Mutating a nanobody against a TfoX N-terminal domain-containing protein

The target was a TfoX N-terminal domain-containing protein from Anaerolineae.

Target sequence: MIHNDIVEDLEVVLRVALSQVAPDAVLMTKRMFGGAGFFVYGKIFAAWFRNDRLSLKLSEIDREYLLSLDDTAQSMMSAYIDVPTAWLTDPDALAPWLERSLAYSVKGK

Starting nanobody, numbered sequentially along the chain: QVQLQESGGGLVQAGGSLRLSCAASGSPIVLYRVTWYRQAPGKQREWVATMTPRGETEYASSVEGRFTLSRDNAKNTVYLQMNSLKPEDTAVYYCNLRYLRVDYWGQGTQVTVSS

This is the structural model for those sequences.
Amino acid sequence: MIHNDIVEDLEVVLRVALSQVAPDAVLMTKRMFGGAGFFVYGKIFAAWFRNDRLSLKLSEIDREYLLSLDDTAQSMMSAYIDVPTAWLTDPDALAPWLERSLAYSVKGK
Amino acid sequence: QVQLQESGGGLVQAGGSLRLSCAASGSPIVLYRVTWYRQAPGKQREWVATMTPRGETEYASSVEGRFTLSRDNAKNTVYLQMNSLKPEDTAVYYCNLRYLRVDYWGQGTQVTVSS
Repeated sequence: MIHNDIVEDLEVVLRVALSQVAPDAVLMTKRMFGGAGFFVYGKIFAAWFRNDRLSLKLSEIDREYLLSLDDTAQSMMSAYIDVPTAWLTDPDALAPWLERSLAYSVKGK
Repeated sequence: QVQLQESGGGLVQAGGSLRLSCAASGSPIVLYRVTWYRQAPGKQREWVATMTPRGETEYASSVEGRFTLSRDNAKNTVYLQMNSLKPEDTAVYYCNLRYLRVDYWGQGTQVTVSS
């Protein structure tokens, strides 16, 4: 039977959206504390905290903006915001925020 | 939101082949778990085959070795190649796309296999 694994589904979500804004980036996933961290260039930029959501590591200004939108939430880690669920099947909506996350997480990019 | 269109059904003699298509619009099909089901008259809906976003596939024992899933991301379509068809494969075939707790269904395409 095929495994239904949200982390593997999120990897595809991220890879599709990353192809728009960082096509040379290699996504690496680490299972951590019952959840998962997502890395490019050796820097964590996104995470899954066991809650059907994708969280992005973002600047304070970008976090404040996302929290003003529907269907977002402060993650258990202060630097991370859960993005709207609709973005997970909408790469055009997600990709700009991956770019912002990478810029924040990988300084000077 | 996401729209699905199945196609490729029809009438075929036993031993023949058909290729069903499940075309999606509104979202990239690669993001979804794609499942084919079928339903013959008077029977419950039966799982046929599933493809995961990563491209892993699994088949019901009744069709394994005869049916093959494939995906064309440029056409946003998943295919079910059906070879060596038997009369007991006669059914309406449905495509289902699933992401987390949300799913989408097509309206189905009829496959009829004559002896």

All structures and binding outcomes here were computed, with no experimental measurements behind them.

The first variant combined Y99L and R101A in the binder's CDR3. Tyr99 had rested against the target's Val13, Leu88 and Thr89, and Arg101 had formed a salt bridge with target Asp52. In this mutant, predicted binding was enhanced, and it became the baseline, the design on which further mutations were made. Leu99 met target Asp9 and Val13, Ala101 had no steady partner, and the binder's Leu100 gained packing and a backbone hydrogen bond with Asp9. The loop may have settled better against the target helix, though this comparison could not credit either mutation alone.

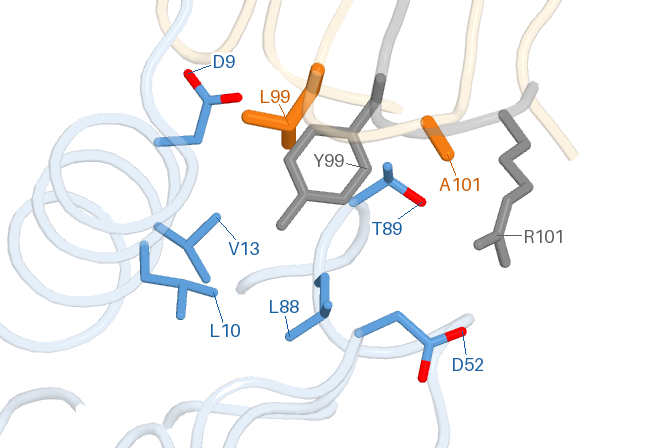
Y99L and R101A, with old side chains gray, new ones orange, and target residues including Asp9, Val13 and Asp52 blue. The close-ups each come from a single predicted structure, whose polar contacts are dashed; the discussion ignores those that don't recur across predictions.

The next variant carried T50K in CDR2, where Thr50 had only grazed target Ile2. With T50K, the binder was predicted to attach more firmly, and the mutation joined the baseline. Lys50 made no lasting contact itself, but the binder's Arg33 gained salt bridges with target Glu8 and Asp9, while its Tyr32 eased away from target Thr89. The benefit was probably indirect, perhaps through the placement of Arg33 or through added positive charge near an acidic surface.

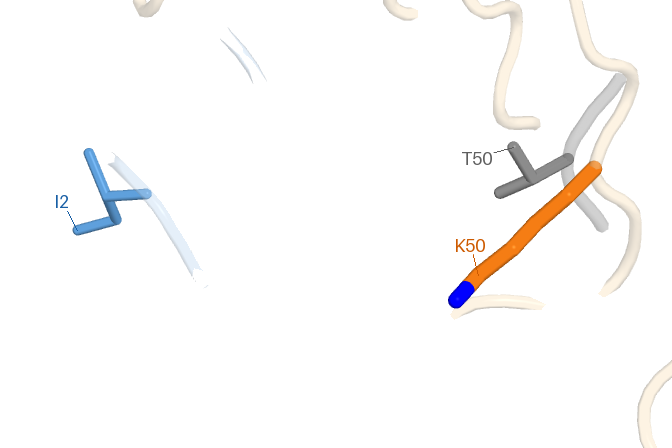
T50K, shown with target Ile2.

L31I in CDR1 was then paired with L99F. Leu31 had nestled among the target's Val12, Val16, Thr89 and Pro91, and Leu99 had touched its Asp9 and Val13. Against the baseline, the pair likely lost on binding by a wide margin, and it was dropped. Ile31 no longer reached Val16 or Pro91. Phe99 added target Leu88 and Thr89, but neighboring Leu100 lost target Leu10 and Leu88. Isoleucine's branching near the backbone may have fitted poorly, or the new ring may have displaced Leu100; the effects could not be separated.

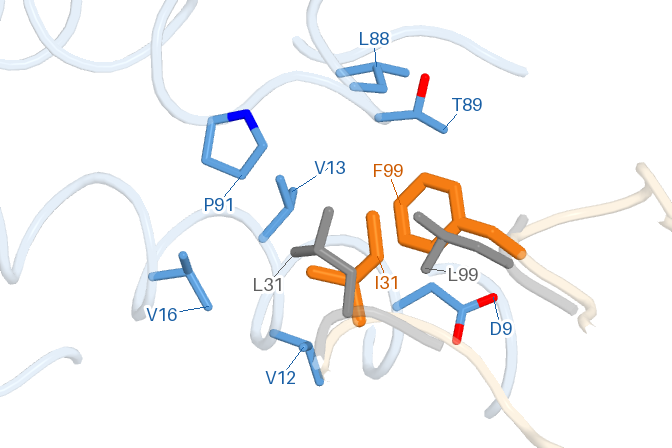
L31I and L99F, with target residues including Val12, Val16, Leu88 and Pro91.

Y32H replaced a CDR1 tyrosine that lightly brushed target Thr89. According to the model, it likely diminished binding greatly, so Tyr32 stayed. His32 lay against Thr89, the binder's Leu99 reached target Leu88 and Thr89, and its Arg54 paired with target Glu8, while Leu100 stopped packing against target Asp9. These contacts did not readily explain so large a loss.

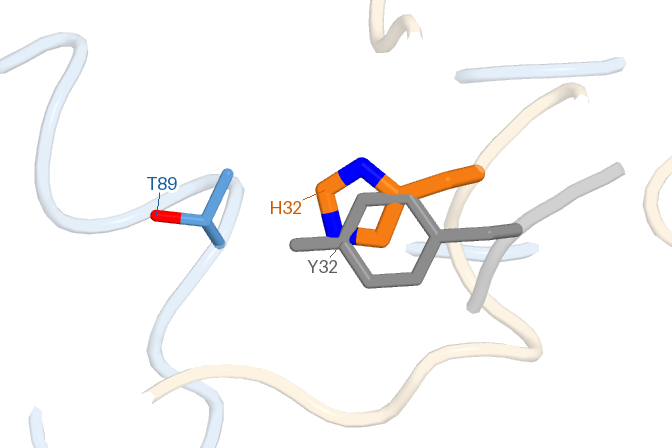
Y32H, shown with target Thr89.

L99I exchanged the leucine touching target Asp9 and Val13 for its isomer. Between the baseline and this variant, neither was clearly the better predicted binder, and Leu99 was retained. Ile99 kept Asp9 and traded Val13 for target Val12. The binder's Arg33 gave up target Glu8 but gained a hydrogen bond to target Asn4. Position 99 apparently accepted either aliphatic shape, perhaps because each could find a valine on the helix.

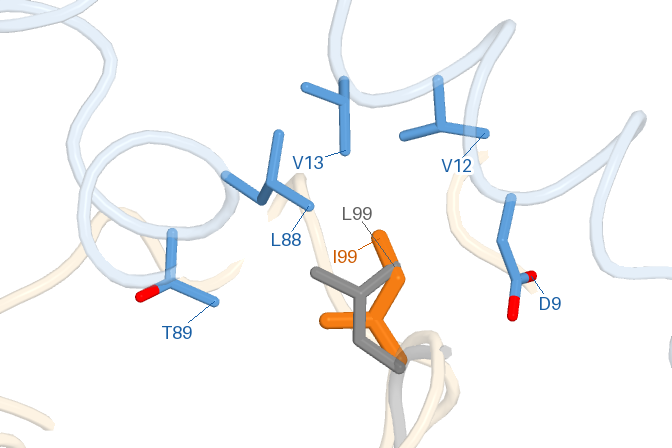
L99I, with target Asp9, Val12, Val13, Leu88 and Thr89.

R33K and L99Y came together. Arg33, in CDR1, had bridged to target Glu8 and Asp9, while Leu99 had lain against Asp9 and Val13. In a word, the prediction was worse, and neither mutation was kept. Lys33 held no steady contact. Tyr99 touched target Asp9, Leu88 and Thr89 and hydrogen-bonded to the Leu88 backbone, but the binder's Ser27 lost its bond to the Thr89 backbone, and its Leu31 and Leu100 lost some packing. Lysine keeps the charge but lacks arginine's broad guanidinium group, which may have been needed to span the acids. Crowding by the tyrosine was also plausible.

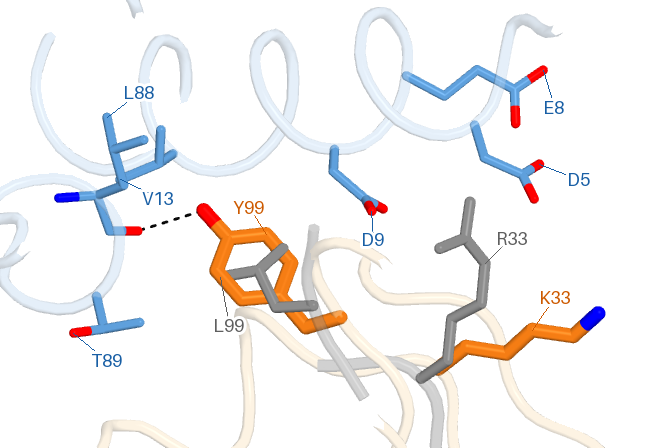
R33K and L99Y, with target residues including Glu8, Asp9, Leu88 and Thr89.

Another variant joined R33Y to L100T. Arg33 had paired with target Glu8 and Asp9, and Leu100 had fitted among the target's Ile6, Asp9, Leu10 and Leu88. This mutant's predicted binding was sharply diminished, and the baseline stood. Tyr33 leaned on target Ile2 and Asn4, without the salt bridges. Thr100 kept its contact and backbone hydrogen bond with Asp9 but lost the hydrophobic partners. Losing either the charge pairing or the nonpolar burial could have accounted for the result.

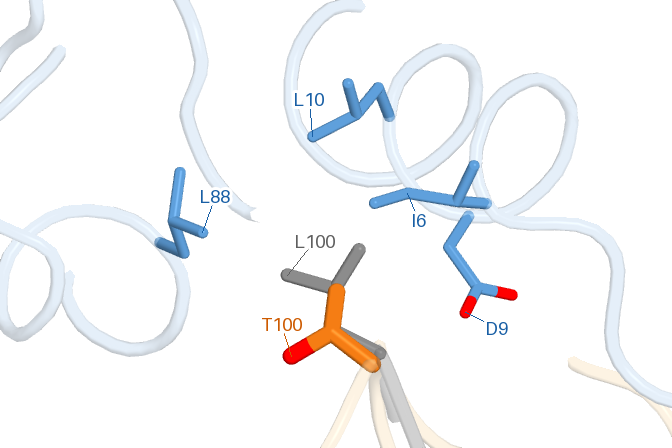
L100T, with target Ile6, Asp9, Leu10 and Leu88.

L100P changed only that CDR3 leucine, whose side chain reached target Ile6, Asp9, Leu10 and Leu88 and whose backbone bonded to Asp9. Carrying it, the binder was expected to attach far less firmly, and it was set aside. Pro100 touched only Ile6 and Asp9, the hydrogen bond vanished, and the binder's Arg33 lost target Glu8. Proline has no backbone NH to donate and restricts loop shape. Like threonine, it also missed Leu10 and Leu88, suggesting that leucine's reach mattered.

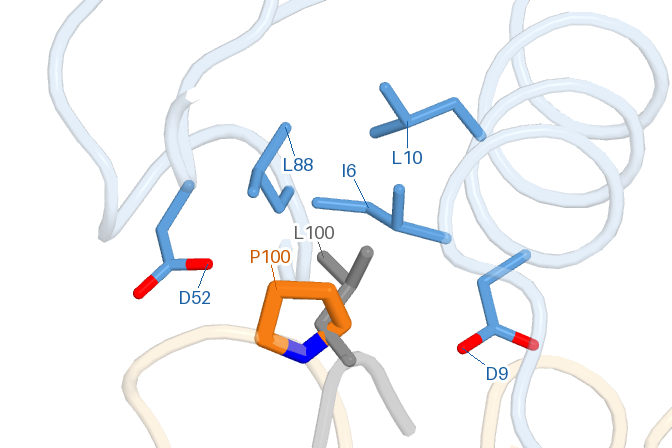
L100P, with target Ile6, Asp9, Leu10, Asp52 and Leu88.

L31Y put a tyrosine where the binder's leucine met target Val12, Val16, Thr89 and Pro91. Against the baseline, it likely lost heavily on binding and was not adopted. The model could not place this variant reliably, so no new contacts could be read. A bulky ring with a polar tip may have been a poor match for this mostly nonpolar patch.

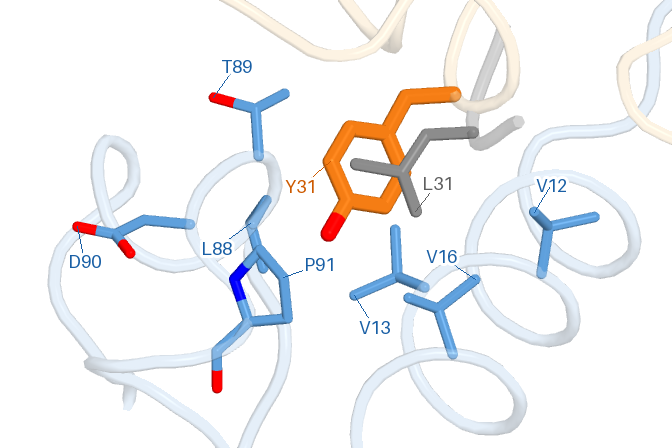
L31Y, with target residues including Val12, Val16, Thr89 and Pro91.

L31V placed a valine at the same position, again replacing the leucine among target Val12, Val16, Thr89 and Pro91. By the model's account, it likely weakened binding greatly, and Leu31 remained. No dependable bound arrangement emerged here either. Valine is hydrophobic but shorter, so with both a larger and a smaller residue faring badly, the patch seemed to favor leucine's particular shape.

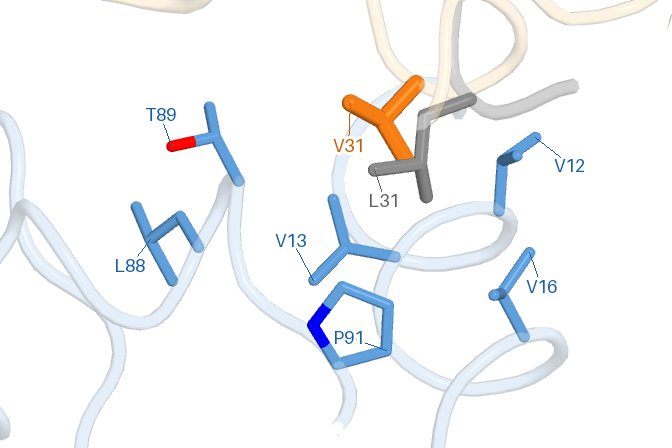
L31V, with target residues including Val12, Val16, Thr89 and Pro91.

A101D introduced an acid in CDR3, where Ala101 had made only glancing contact with target Asp9. Of the two designs, the baseline was the better predicted binder and was kept. Asp101 touched target Met1, and the binder's Leu100 lost target Leu88. A negative charge was probably unwelcome near the target's acidic Asp5 and Asp9, and the lost packing may have added to the cost.

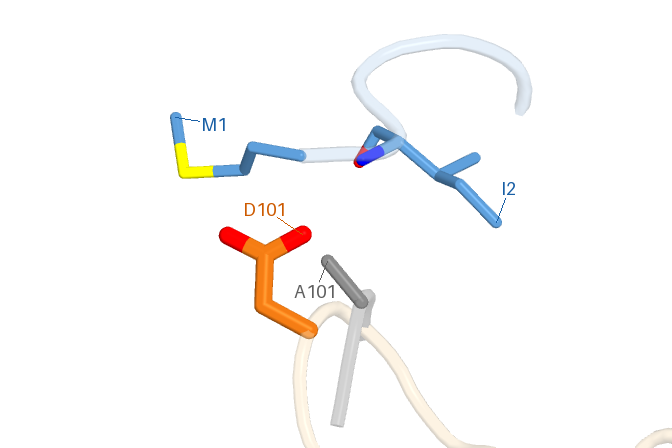
A101D, with target Met1 and Ile2.

L99R swapped the leucine against target Asp9 and Val13 for arginine. In brief, predicted binding was much worse, and the mutation was discarded. The modelled complex was too uncertain to interpret. Although nearby Asp9 offered an opposite charge, a long charged side chain probably could not replace compact nonpolar packing against the helix.

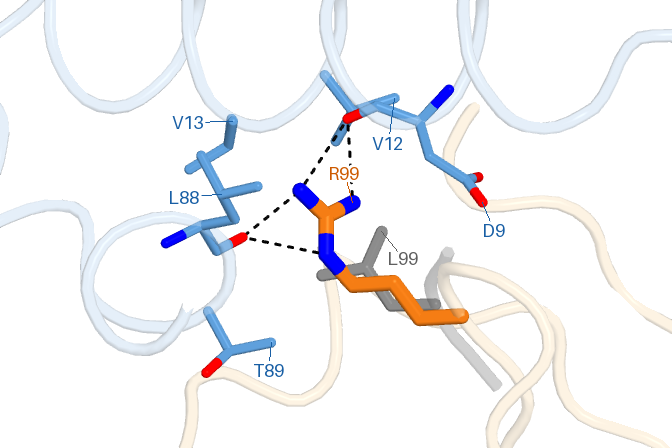
L99R, with target Asp9, Val12, Val13, Leu88 and Thr89.

P28L altered the CDR1 proline that sat against target Pro91. The mutant's computed binding was greatly diminished, so Pro28 was retained. Leu28 still touched Pro91, but over in CDR3, Leu100 lost its backbone bond to target Asp9 and its packing with Asp9 and Leu10. Proline's rigidity may have held CDR1 in a shape that let both loops sit well at once.

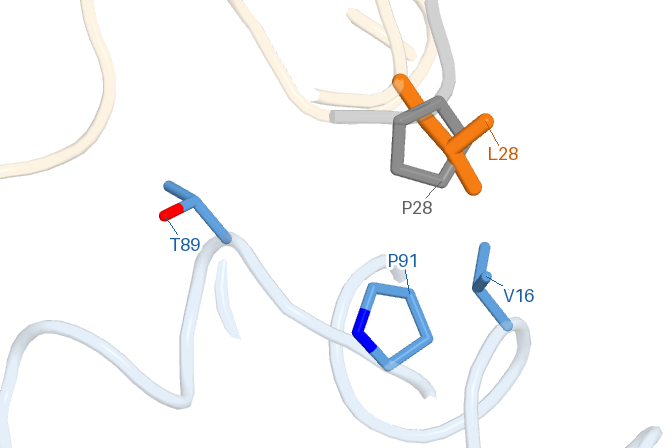
P28L, with target Val16, Thr89 and Pro91.

A101R returned the starting arginine to a position where alanine only skimmed target Asp9. With this mutation, the binder was predicted to hold the target more firmly, and the variant became the baseline. Arg101 lay along target Asp5 and Ile6 and formed a salt bridge with Asp5, whereas its original partner had been Asp52. The order of arginine, then alanine, then aspartate fitted a preference for positive charge here. It also suggested that the first variant had owed its gain to Y99L, although Lys50 had been added since.

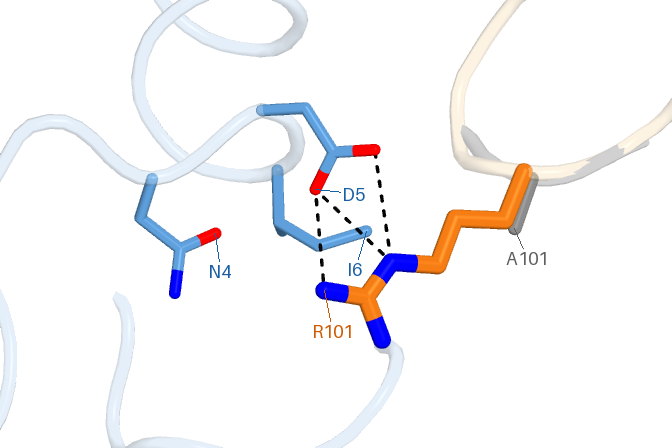
A101R, with target Asn4, Asp5 and Ile6.

L31F was combined with R98L in CDR3. In this baseline, Leu31 touched target Val16, Thr89 and Pro91, and Arg98 scarcely reached target Asp5. The pair likely lost badly on binding and was not carried forward. Phe31 kept the leucine's partners and added target Val13, while Leu98 found no stable contact. The binder shifted on the target, separating its Pro28 from Pro91 and its Arg33 from Glu8. An oversized ring would fit the earlier results at position 31, but removing a positive charge may also have hurt.

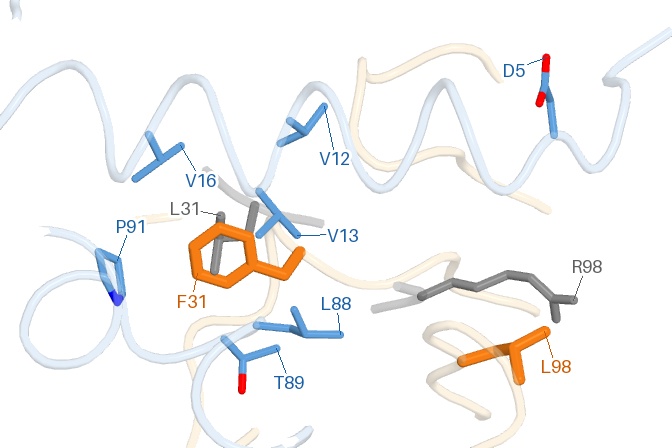
L31F and R98L, with target residues including Asp5, Val13, Val16 and Pro91.

Y104R replaced a CDR3 tyrosine in faint contact with target Thr89. The model indicated that it likely had little effect on binding, and the baseline was unchanged. Arg104 had no regular partner. The binder's Arg101 switched from target Asp5 to Asp52, and its Arg33 lost target Glu8. Position 104 seemed peripheral, and extra positive charge there brought no evident benefit.

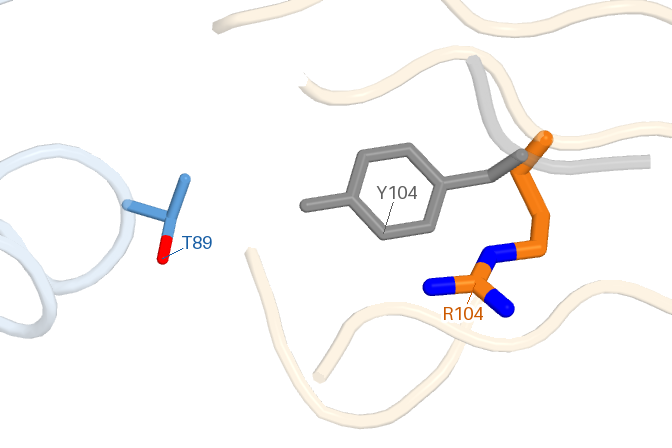
Y104R, shown with target Thr89.

The best design overall was the A101R variant, which differed from the start only by T50K and Y99L. It was predicted to bind far better than the starting nanobody, and its interface was modelled with confidence.

Final sequence: QVQLQESGGGLVQAGGSLRLSCAASGSPIVLYRVTWYRQAPGKQREWVAKMTPRGETEYASSVEGRFTLSRDNAKNTVYLQMNSLKPEDTAVYYCNLRLLRVDYWGQGTQVTVSS

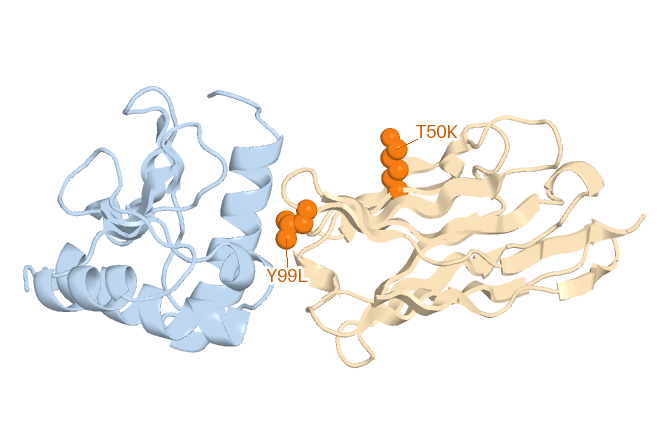
The whole final complex, with the target pale blue, the binder pale orange, and the side chains changed by T50K and Y99L as orange spheres.

The predictions favored a binder that laid aliphatic side chains on the target's helical surface and met its acids with arginines. Leu31 covered target Val16, Thr89 and Pro91. Leu100 reached target Ile6, Leu10 and Leu88 while bonding through its backbone to Asp9, and position 99 suited leucine or isoleucine. Arg33 paired with target Glu8 and Asp9, Arg101 paired with target Asp5, and Lys50 appeared to help indirectly. In CDR1, Pro28 and Tyr32 were preferred to the replacements tried, and Ser27 bonded to the backbone of target Thr89.

The predictions argued against larger or smaller residues at binder position 31, arginine at 99, proline at 100 and an acid at 101. Aromatic rings at 99, threonine at 100 and replacements for Arg33 were also disfavored, though only in combination with other mutations. Added contacts were a poor guide by themselves, since several variants gained them while loosening Leu100 and were predicted to bind less well.